## Starting design

The target is the cyclic nucleotide-binding protein of Methylobacillus sp. MM3, possibly one domain of a longer chain. The binder is a nanobody, a single antibody domain that reaches its target largely through three variable loops, CDR1 to CDR3.

Target sequence: MYGDLNKLGPAENYMDEIYEIIHQIRLFDDFGMDEIKVLCHYLRCYAAPRHYPLLKEGDRGDFMVLILTGSAEVRVNIPGLGNEKIAELLPGSTVGETSMIDGEPRFITCIATAPTDFAVLSRDSLNQILMQAPRLGNKLLLTLLQLLSARLREAYNPVQTAVV
Starting nanobody sequence: QVQLVETGGGLVQAGGSLRLSCVASGGTSSIKAMGWFRQAPGKERDFVAGIILGDGSTYYQDSVKGRFTISRDNAKNTVYLQMNSLKPEDTAVYYCKATKGELPFGERPGDVWGRGTLVTVSS

Computed backbone of the complex, before any changes:
């Protein structure tokens, strides 16, 4: 996993910064320092240069990404239009949670648009959280459900779904 | 209030070397990492090299690995960038950055920046 990137090591080394980043996003603002400390045990951090593909459409992947610093963009191939940007990701943004949960291939490509530090949560690590810290695991699952619910509502909005 | 001053820029022939210095002053005890970024004419400011002040771990953009070396002198609150085998593509304004975070690559609110020092590499 990301064998060609700078490995920043375990997320515990960056716990205070991760806490600040997570607390500035609406869906994660109720996580306390104790909960972040446990979560960081299950996270690994990496650094990617500008233009690095964090996720590639069609690849199998059982992990999600949390942007810590820098930025990324989400792109899809649209028949007739080519490769199109559909979203920008900033610190606190997540991506790849769908494939982590359901095991299906990535349906988007995510590319760093600046030098970017990010954290990775694997499906195996999520399963370990659910077993070893079930209150945190339940809270994390509810947060992911709220995120996916919000994205689903955006997809049903005629203005937002009226792409091409 | 942390302030950063870069020195050592100038004009150099391709293949030459320069050493940049960044002196930090003010409330420097809260700084956990420092680094160098550069901005070529018409381009975005981009990462060059970073160093974590606590353990000395260093990180480089791929295009400068093996040619540039970041180092520190904690007693002088100074970070250096030794630039060897310079190419015309290295022409840019070089900025020093300091952060309270230990994640050195990405930019974030609250980072402190110097004014920059111009490096011009002629062919």

Residues are numbered sequentially along each chain, not by an antibody scheme. Everything reported here, from the structures to the effects on binding, is a computational prediction, and no experimental measurement enters into it.

In the starting model, the nanobody sits across a mixed surface of the target: the strand residues Asn6 to Leu8, Ala47, Leu68, Thr69, Thr116 and Asp117, the helix residues Asn13, Tyr14, Glu17 and Ile21, and nearby loops. CDR3 does most of the work. Binder Leu103 packs against target Tyr14, Glu17, Leu68, Thr69 and Asp117, while binder Phe105 packs against Asn6, Ala47 and Pro115. The backbones of binder Phe105 and Gly106 hydrogen-bond to Asp117, and Gly106 also reaches Thr69 this way. Binder Arg108 forms a salt bridge with Glu17, and binder Glu102 rests on Tyr14. In CDR2, binder Tyr59 covers Asn6 and Leu8. At the edge, framework residues Glu44 to Asp46 engage target Arg50, and Phe47 packs against Pro115.

Each mutant below is compared with the running best, which it replaces only if it is predicted to do better.

## G106Y

Relative to the running best, here the starting design, G106Y seems to disfavor complex formation with the target, and the predicted loss is large. The running best stays unchanged. Binder Gly106 lies in CDR3, where its backbone hydrogen-bonds to target Thr69 and Asp117. With tyrosine there, the model gives no reliable placement, so the fate of those bonds is unknown. A likely reason is size: glycine has no side chain, and a large aromatic ring may not fit so close to the target.

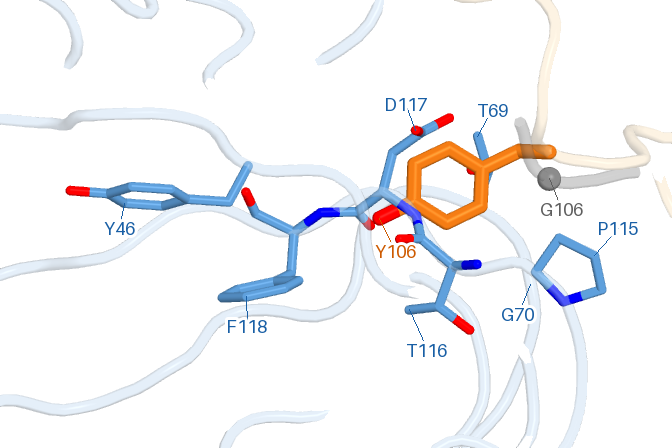
G106Y, with the new tyrosine laid onto the earlier design's pose near target Thr69, Gly70 and Asp117. The close-ups each come from a single predicted structure, whose polar contacts are dashed; some don't hold up in repeat predictions, and the text doesn't count them.

## E102W

If E102W is engineered into this binder, the target is predicted to find it a much looser partner, and the mutation is not carried forward. Binder Glu102, in CDR3, packs against target Tyr14 in the running best. The position of Trp102 cannot be modelled with confidence. Tryptophan could in principle stack on a tyrosine, so the unfavorable prediction perhaps reflects its bulk.

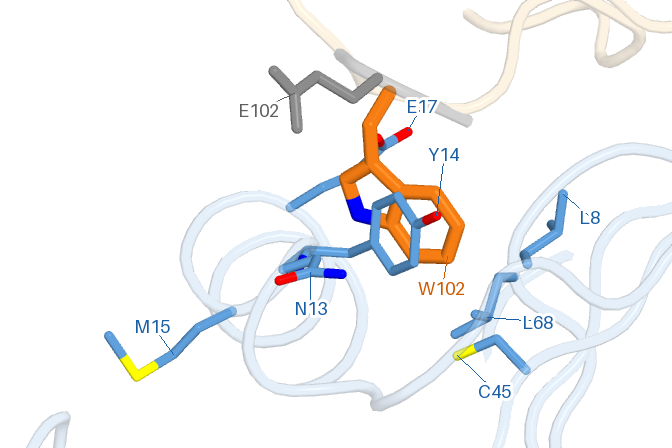
E102W, with the new tryptophan laid onto the earlier design's pose near target Asn13, Tyr14 and Glu17.

## F105M + G106S

When F105M + G106S is introduced, the complex with the target is predicted to be far weaker, so the running best stands. Both residues are in CDR3. Binder Phe105 packs against target Asn6, Ala47 and Pro115 and hydrogen-bonds to Asp117 through its backbone; Gly106 makes its backbone bonds to Thr69 and Asp117. Neither replacement has a trustworthy modelled position. Methionine gives up the aromatic ring and serine adds a side chain where there was none, but the pair is tested together and the blame cannot be divided.

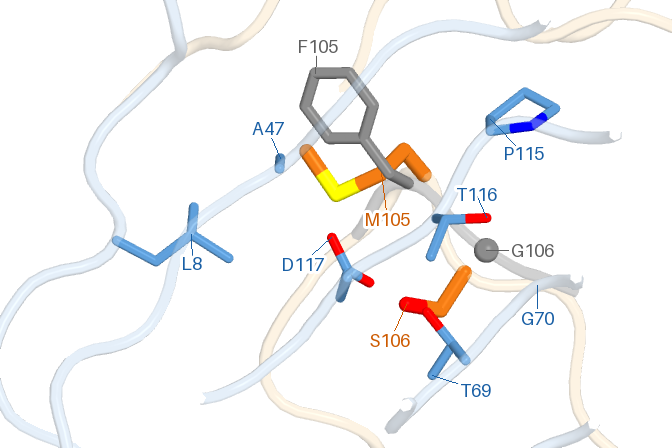
F105M + G106S, with both new side chains laid onto the earlier design's pose near target Ala47, Thr69, Pro115 and Asp117.

## P104R + G106S

Relative to the running best, P104R + G106S seems to disfavor complex formation with the target, again by a large predicted margin. The mutant is dropped. Binder Pro104 sits between the two main packing residues of CDR3 yet makes only marginal contact with target Asp117. Gly106 supplies the backbone bonds already described. The modelling leaves both new side chains uncertain. Arginine's positive charge should in principle suit Asp117, so charge alone does not account for the result, and the two mutations cannot be separated.

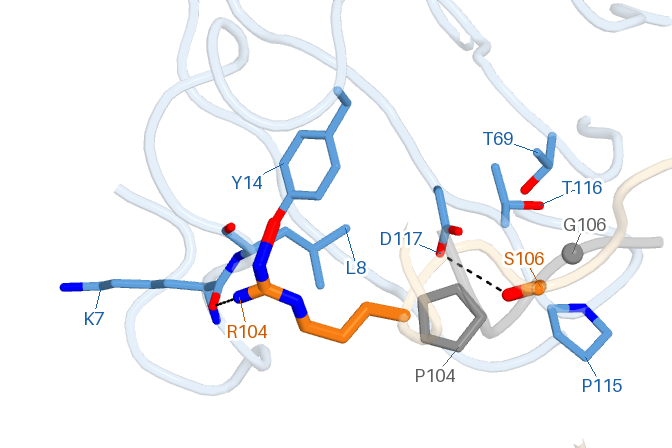
P104R + G106S, shown near target Tyr14, Thr69, Pro115 and Asp117.

## P104M

If P104M is engineered into this binder, the target is predicted to find it a much tighter partner, and this mutant becomes the running best. The contacts do not explain the gain. Binder Met104 grazes target Asp117 as lightly as Pro104 did, and two contacts elsewhere disappear: Tyr59 no longer packs against Asn6, nor Leu103 against Thr69. One possibility is that replacing the rigid proline ring with a flexible side chain lets CDR3 settle better, but this is only an inference.

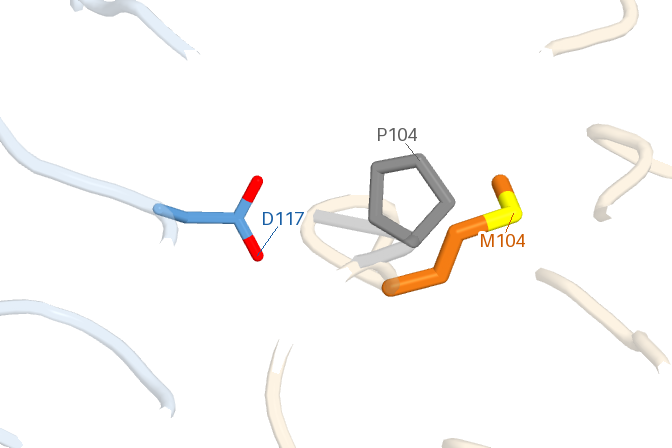
P104M, with the old proline and new methionine near target Asp117.

## Y59W

When Y59W is introduced, the complex with the target is predicted to be far weaker, and the P104M design remains the running best. Binder Tyr59 belongs to CDR2 and now packs against target Leu8. No dependable position emerges for Trp59. Tryptophan is also aromatic and could cover a leucine, so its larger size is the more likely difficulty.

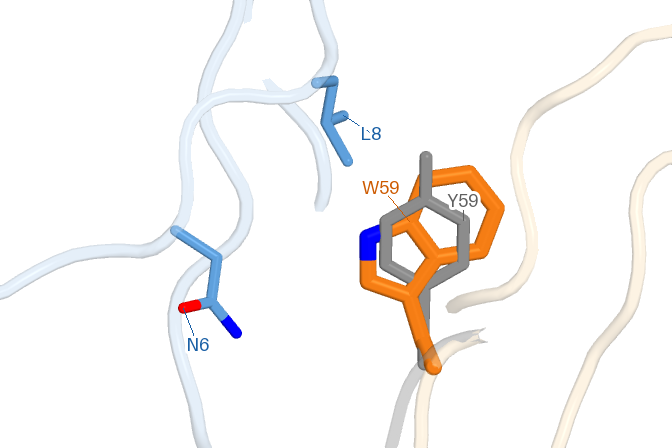
Y59W, with the old tyrosine and new tryptophan near target Asn6 and Leu8.

## G106Y + R108H

Relative to the running best, G106Y + R108H seems to disfavor complex formation with the target, with a large predicted loss. It is not kept. In CDR3, binder Gly106 offers its backbone to target Thr69 and Asp117, while Arg108 pairs its positive charge with Glu17 and packs against Thr69. The model commits to neither replacement. Histidine is a shorter and less reliably charged partner for Glu17, but G106Y alone already fared badly in the starting design, so the share due to R108H stays open.

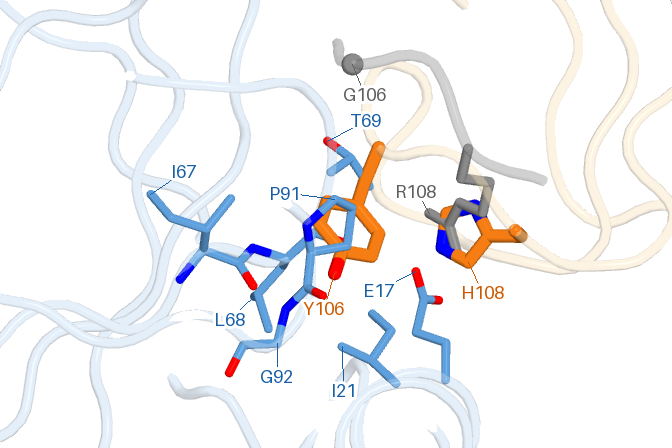
G106Y + R108H, with both new side chains laid onto the earlier design's pose near target Glu17, Leu68 and Thr69.

## L103D

If L103D is engineered into this binder, the target is predicted to find it a much looser partner. The running best is unchanged. Binder Leu103 is a central CDR3 contact, packing against target Tyr14, Glu17, Leu68 and Asp117, with a backbone hydrogen bond to Glu17. Asp103 has no confident modelled position. The probable cause is chemical: the mutation replaces a greasy side chain with a negative one, beside the hydrophobic Leu68 and two acidic target residues.

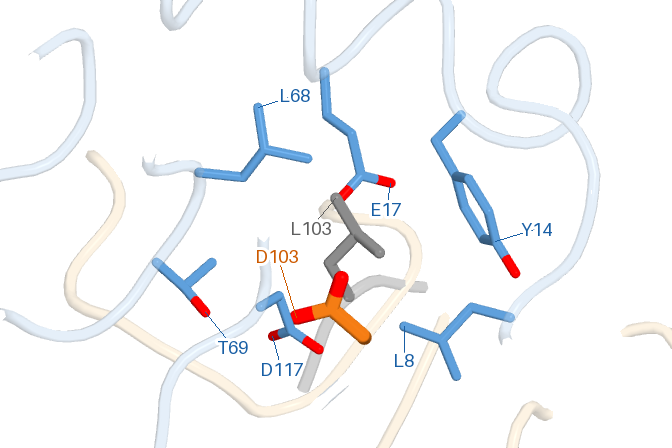
L103D, with the new aspartate laid onto the earlier design's pose near target Tyr14, Glu17, Leu68 and Asp117.

## F105E

When F105E is introduced, the complex with the target is predicted to be far weaker, and the mutation is discarded. Binder Phe105 packs against target Ala47 and Pro115, and its backbone hydrogen-bonds to Asp117. Where Glu105 would sit is unclear. Glutamate loses the aromatic surface and brings a negative charge towards Asp117, which would be expected to repel it.

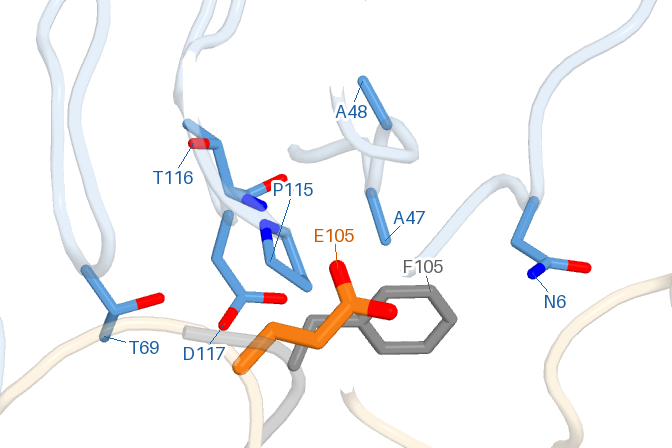
F105E, with the new glutamate laid onto the earlier design's pose near target Asn6, Ala47, Pro115 and Asp117.

## Y59F

Relative to the running best, Y59F seems to disfavor complex formation with the target, and the predicted loss is large despite the small change. The running best holds. The mutation removes only the hydroxyl group from binder Tyr59, which packs against target Leu8. Phe59 cannot be placed with confidence. Phenylalanine keeps the ring, and no hydrogen bond from the tyrosine is seen in the model, so the contacts do not explain the result.

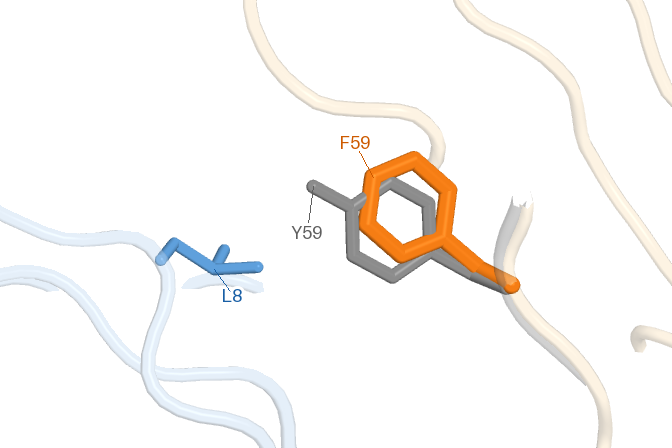
Y59F, with the new phenylalanine laid onto the earlier design's pose near target Leu8.

## Y59N + L103W

If Y59N + L103W is engineered into this binder, the target is predicted to find it a much looser partner, so neither mutation is carried forward. Binder Tyr59 covers target Leu8 from CDR2, and binder Leu103 packs against Tyr14, Glu17, Leu68 and Asp117 from CDR3. Both new residues lack a settled position. Asparagine gives up the aromatic ring, and tryptophan is much larger than leucine; either could do harm, and the pair does not show which does.

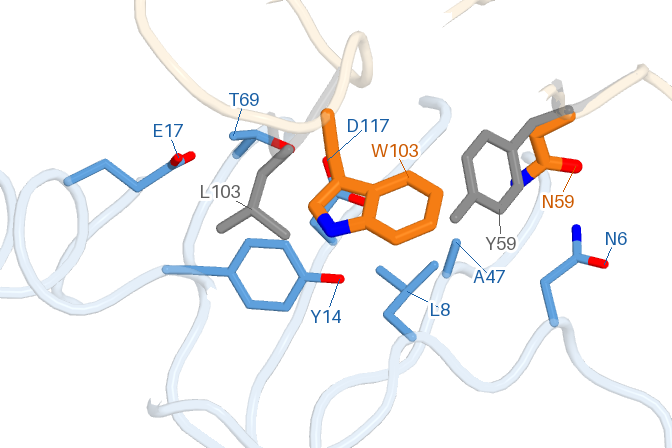
Y59N + L103W, with both new side chains laid onto the earlier design's pose near target Leu8, Tyr14, Glu17 and Asp117.

## E102K

When E102K is introduced, the complex with the target is predicted to be tighter, by a plain margin, and this mutant becomes the running best. The listed contacts are the same before and after: residue 102 packs against target Tyr14 and hydrogen-bonds to Glu17 through its backbone. What changes is the charge. A negative side chain close to acidic Glu17 gives way to a positive one, which probably suits this patch better, although no salt bridge appears in the model.

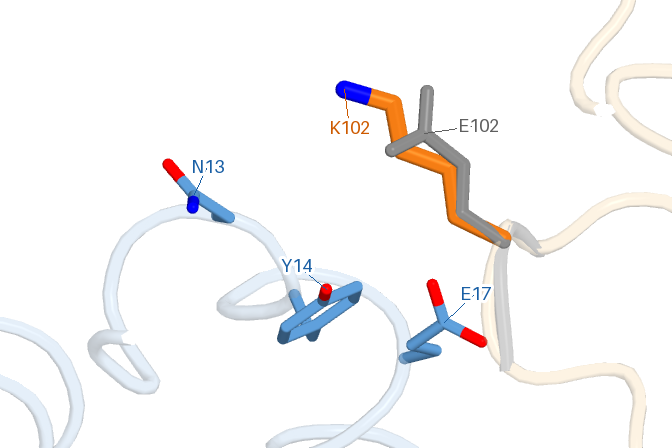
E102K, with the old glutamate and new lysine near target Asn13, Tyr14 and Glu17.

## G106N + R108V

Relative to the running best, G106N + R108V seems to disfavor complex formation with the target, by a large predicted margin. The E102K design stays in place. Binder Gly106 makes backbone bonds to target Thr69 and Asp117, and Arg108 holds its salt bridge with Glu17. Neither Asn106 nor Val108 is placed reliably. Valine cannot form a salt bridge and asparagine adds bulk at the glycine, but their effects are not isolated.

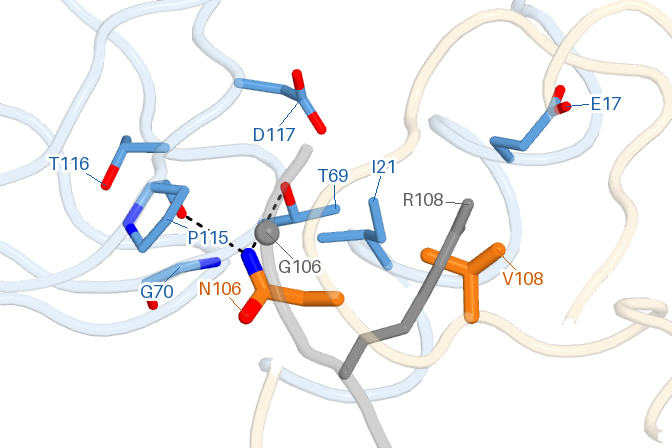
G106N + R108V, shown near target Glu17, Thr69, Gly70 and Asp117.

## S57T + F105H

If S57T + F105H is engineered into this binder, the target is predicted to find it a tighter partner, by a plain margin, and the mutant becomes the running best. Binder residue 57, in CDR2, has no steady target contact with either side chain. At position 105, the packing against target Asn6 is lost and that against Ala47 is kept. The backbone bond to Asp117 also remains, and the histidine side chain adds packing and a hydrogen bond of its own to Asp117. That polar link to an acidic residue may account for the gain, though S57T cannot be excluded as a contributor.

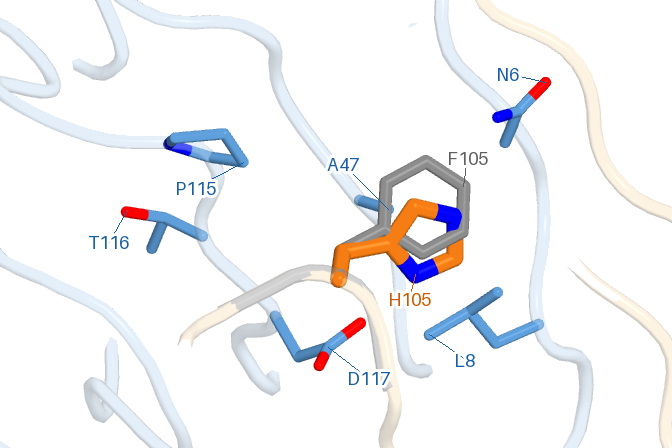
F105H, with the old phenylalanine and new histidine near target Asn6, Ala47, Pro115 and Asp117.

## T99A + H105F

When T99A + H105F is introduced, the complex with the target is predicted to be weaker, by a plain margin, and the mutant is set aside. Binder residue 99, in CDR3, has no steady target contact before or after. Phe105 regains packing against target Asn6 and keeps Ala47 and Asp117, but the side-chain hydrogen bond to Asp117 is gone. A new backbone bond between binder Glu107 and target Gly70 does not offset the predicted loss. The missing polar link is a plausible reason, with T99A as a possible contributor.

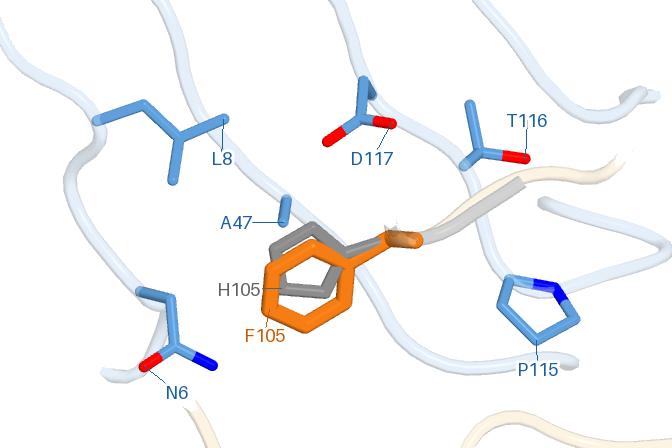
H105F, with the old histidine and new phenylalanine near target Asn6, Ala47, Pro115 and Asp117.

## Overall best design

The overall best is the running best from S57T + F105H, which also carries P104M and E102K. It is predicted to bind far better than the starting design, and its interface is modelled with confidence.

Final nanobody sequence: QVQLVETGGGLVQAGGSLRLSCVASGGTSSIKAMGWFRQAPGKERDFVAGIILGDGTTYYQDSVKGRFTISRDNAKNTVYLQMNSLKPEDTAVYYCKATKGKLMHGERPGDVWGRGTLVTVSS

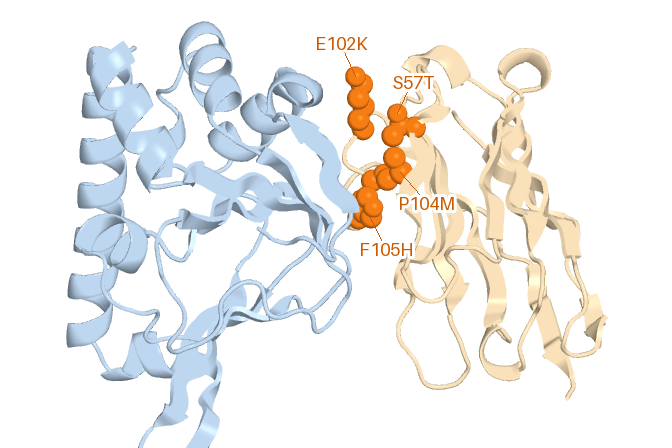
The whole final complex, with the target in pale blue, the binder in pale orange, and the side chains that differ from the starting design as orange spheres.

## What this target favors

The predictions favor a binder that works mainly through CDR3, supported by one aromatic residue in CDR2. Against target Tyr14, Glu17 and Leu68, position 103 appears to need a medium-sized hydrophobic side chain: aspartate is strongly disfavored, and tryptophan fails alongside Y59N. Position 102, beside Tyr14 and Glu17, favors lysine over glutamate, while tryptophan does badly.

Near Asp117, position 105 favors a side chain that both packs and offers a polar link. Histidine is predicted to do better than phenylalanine, though both comparisons include a second mutation, and glutamate is clearly disfavored. Position 106 is best left as glycine: tyrosine fails alone, and serine and asparagine fail in combinations. Position 104 favors methionine over proline, for reasons the contacts do not reveal.

Tyrosine is the best choice tried at position 59, over Leu8, since even phenylalanine is predicted to cost a great deal. Arginine at 108 is worth keeping for its salt bridge with Glu17, but its replacements were tried only together with changes at Gly106, so that advice is tentative. In general, the predictions advise against adding negative charge near Glu17 and Asp117, and against adding bulk where CDR3 lies close to the target.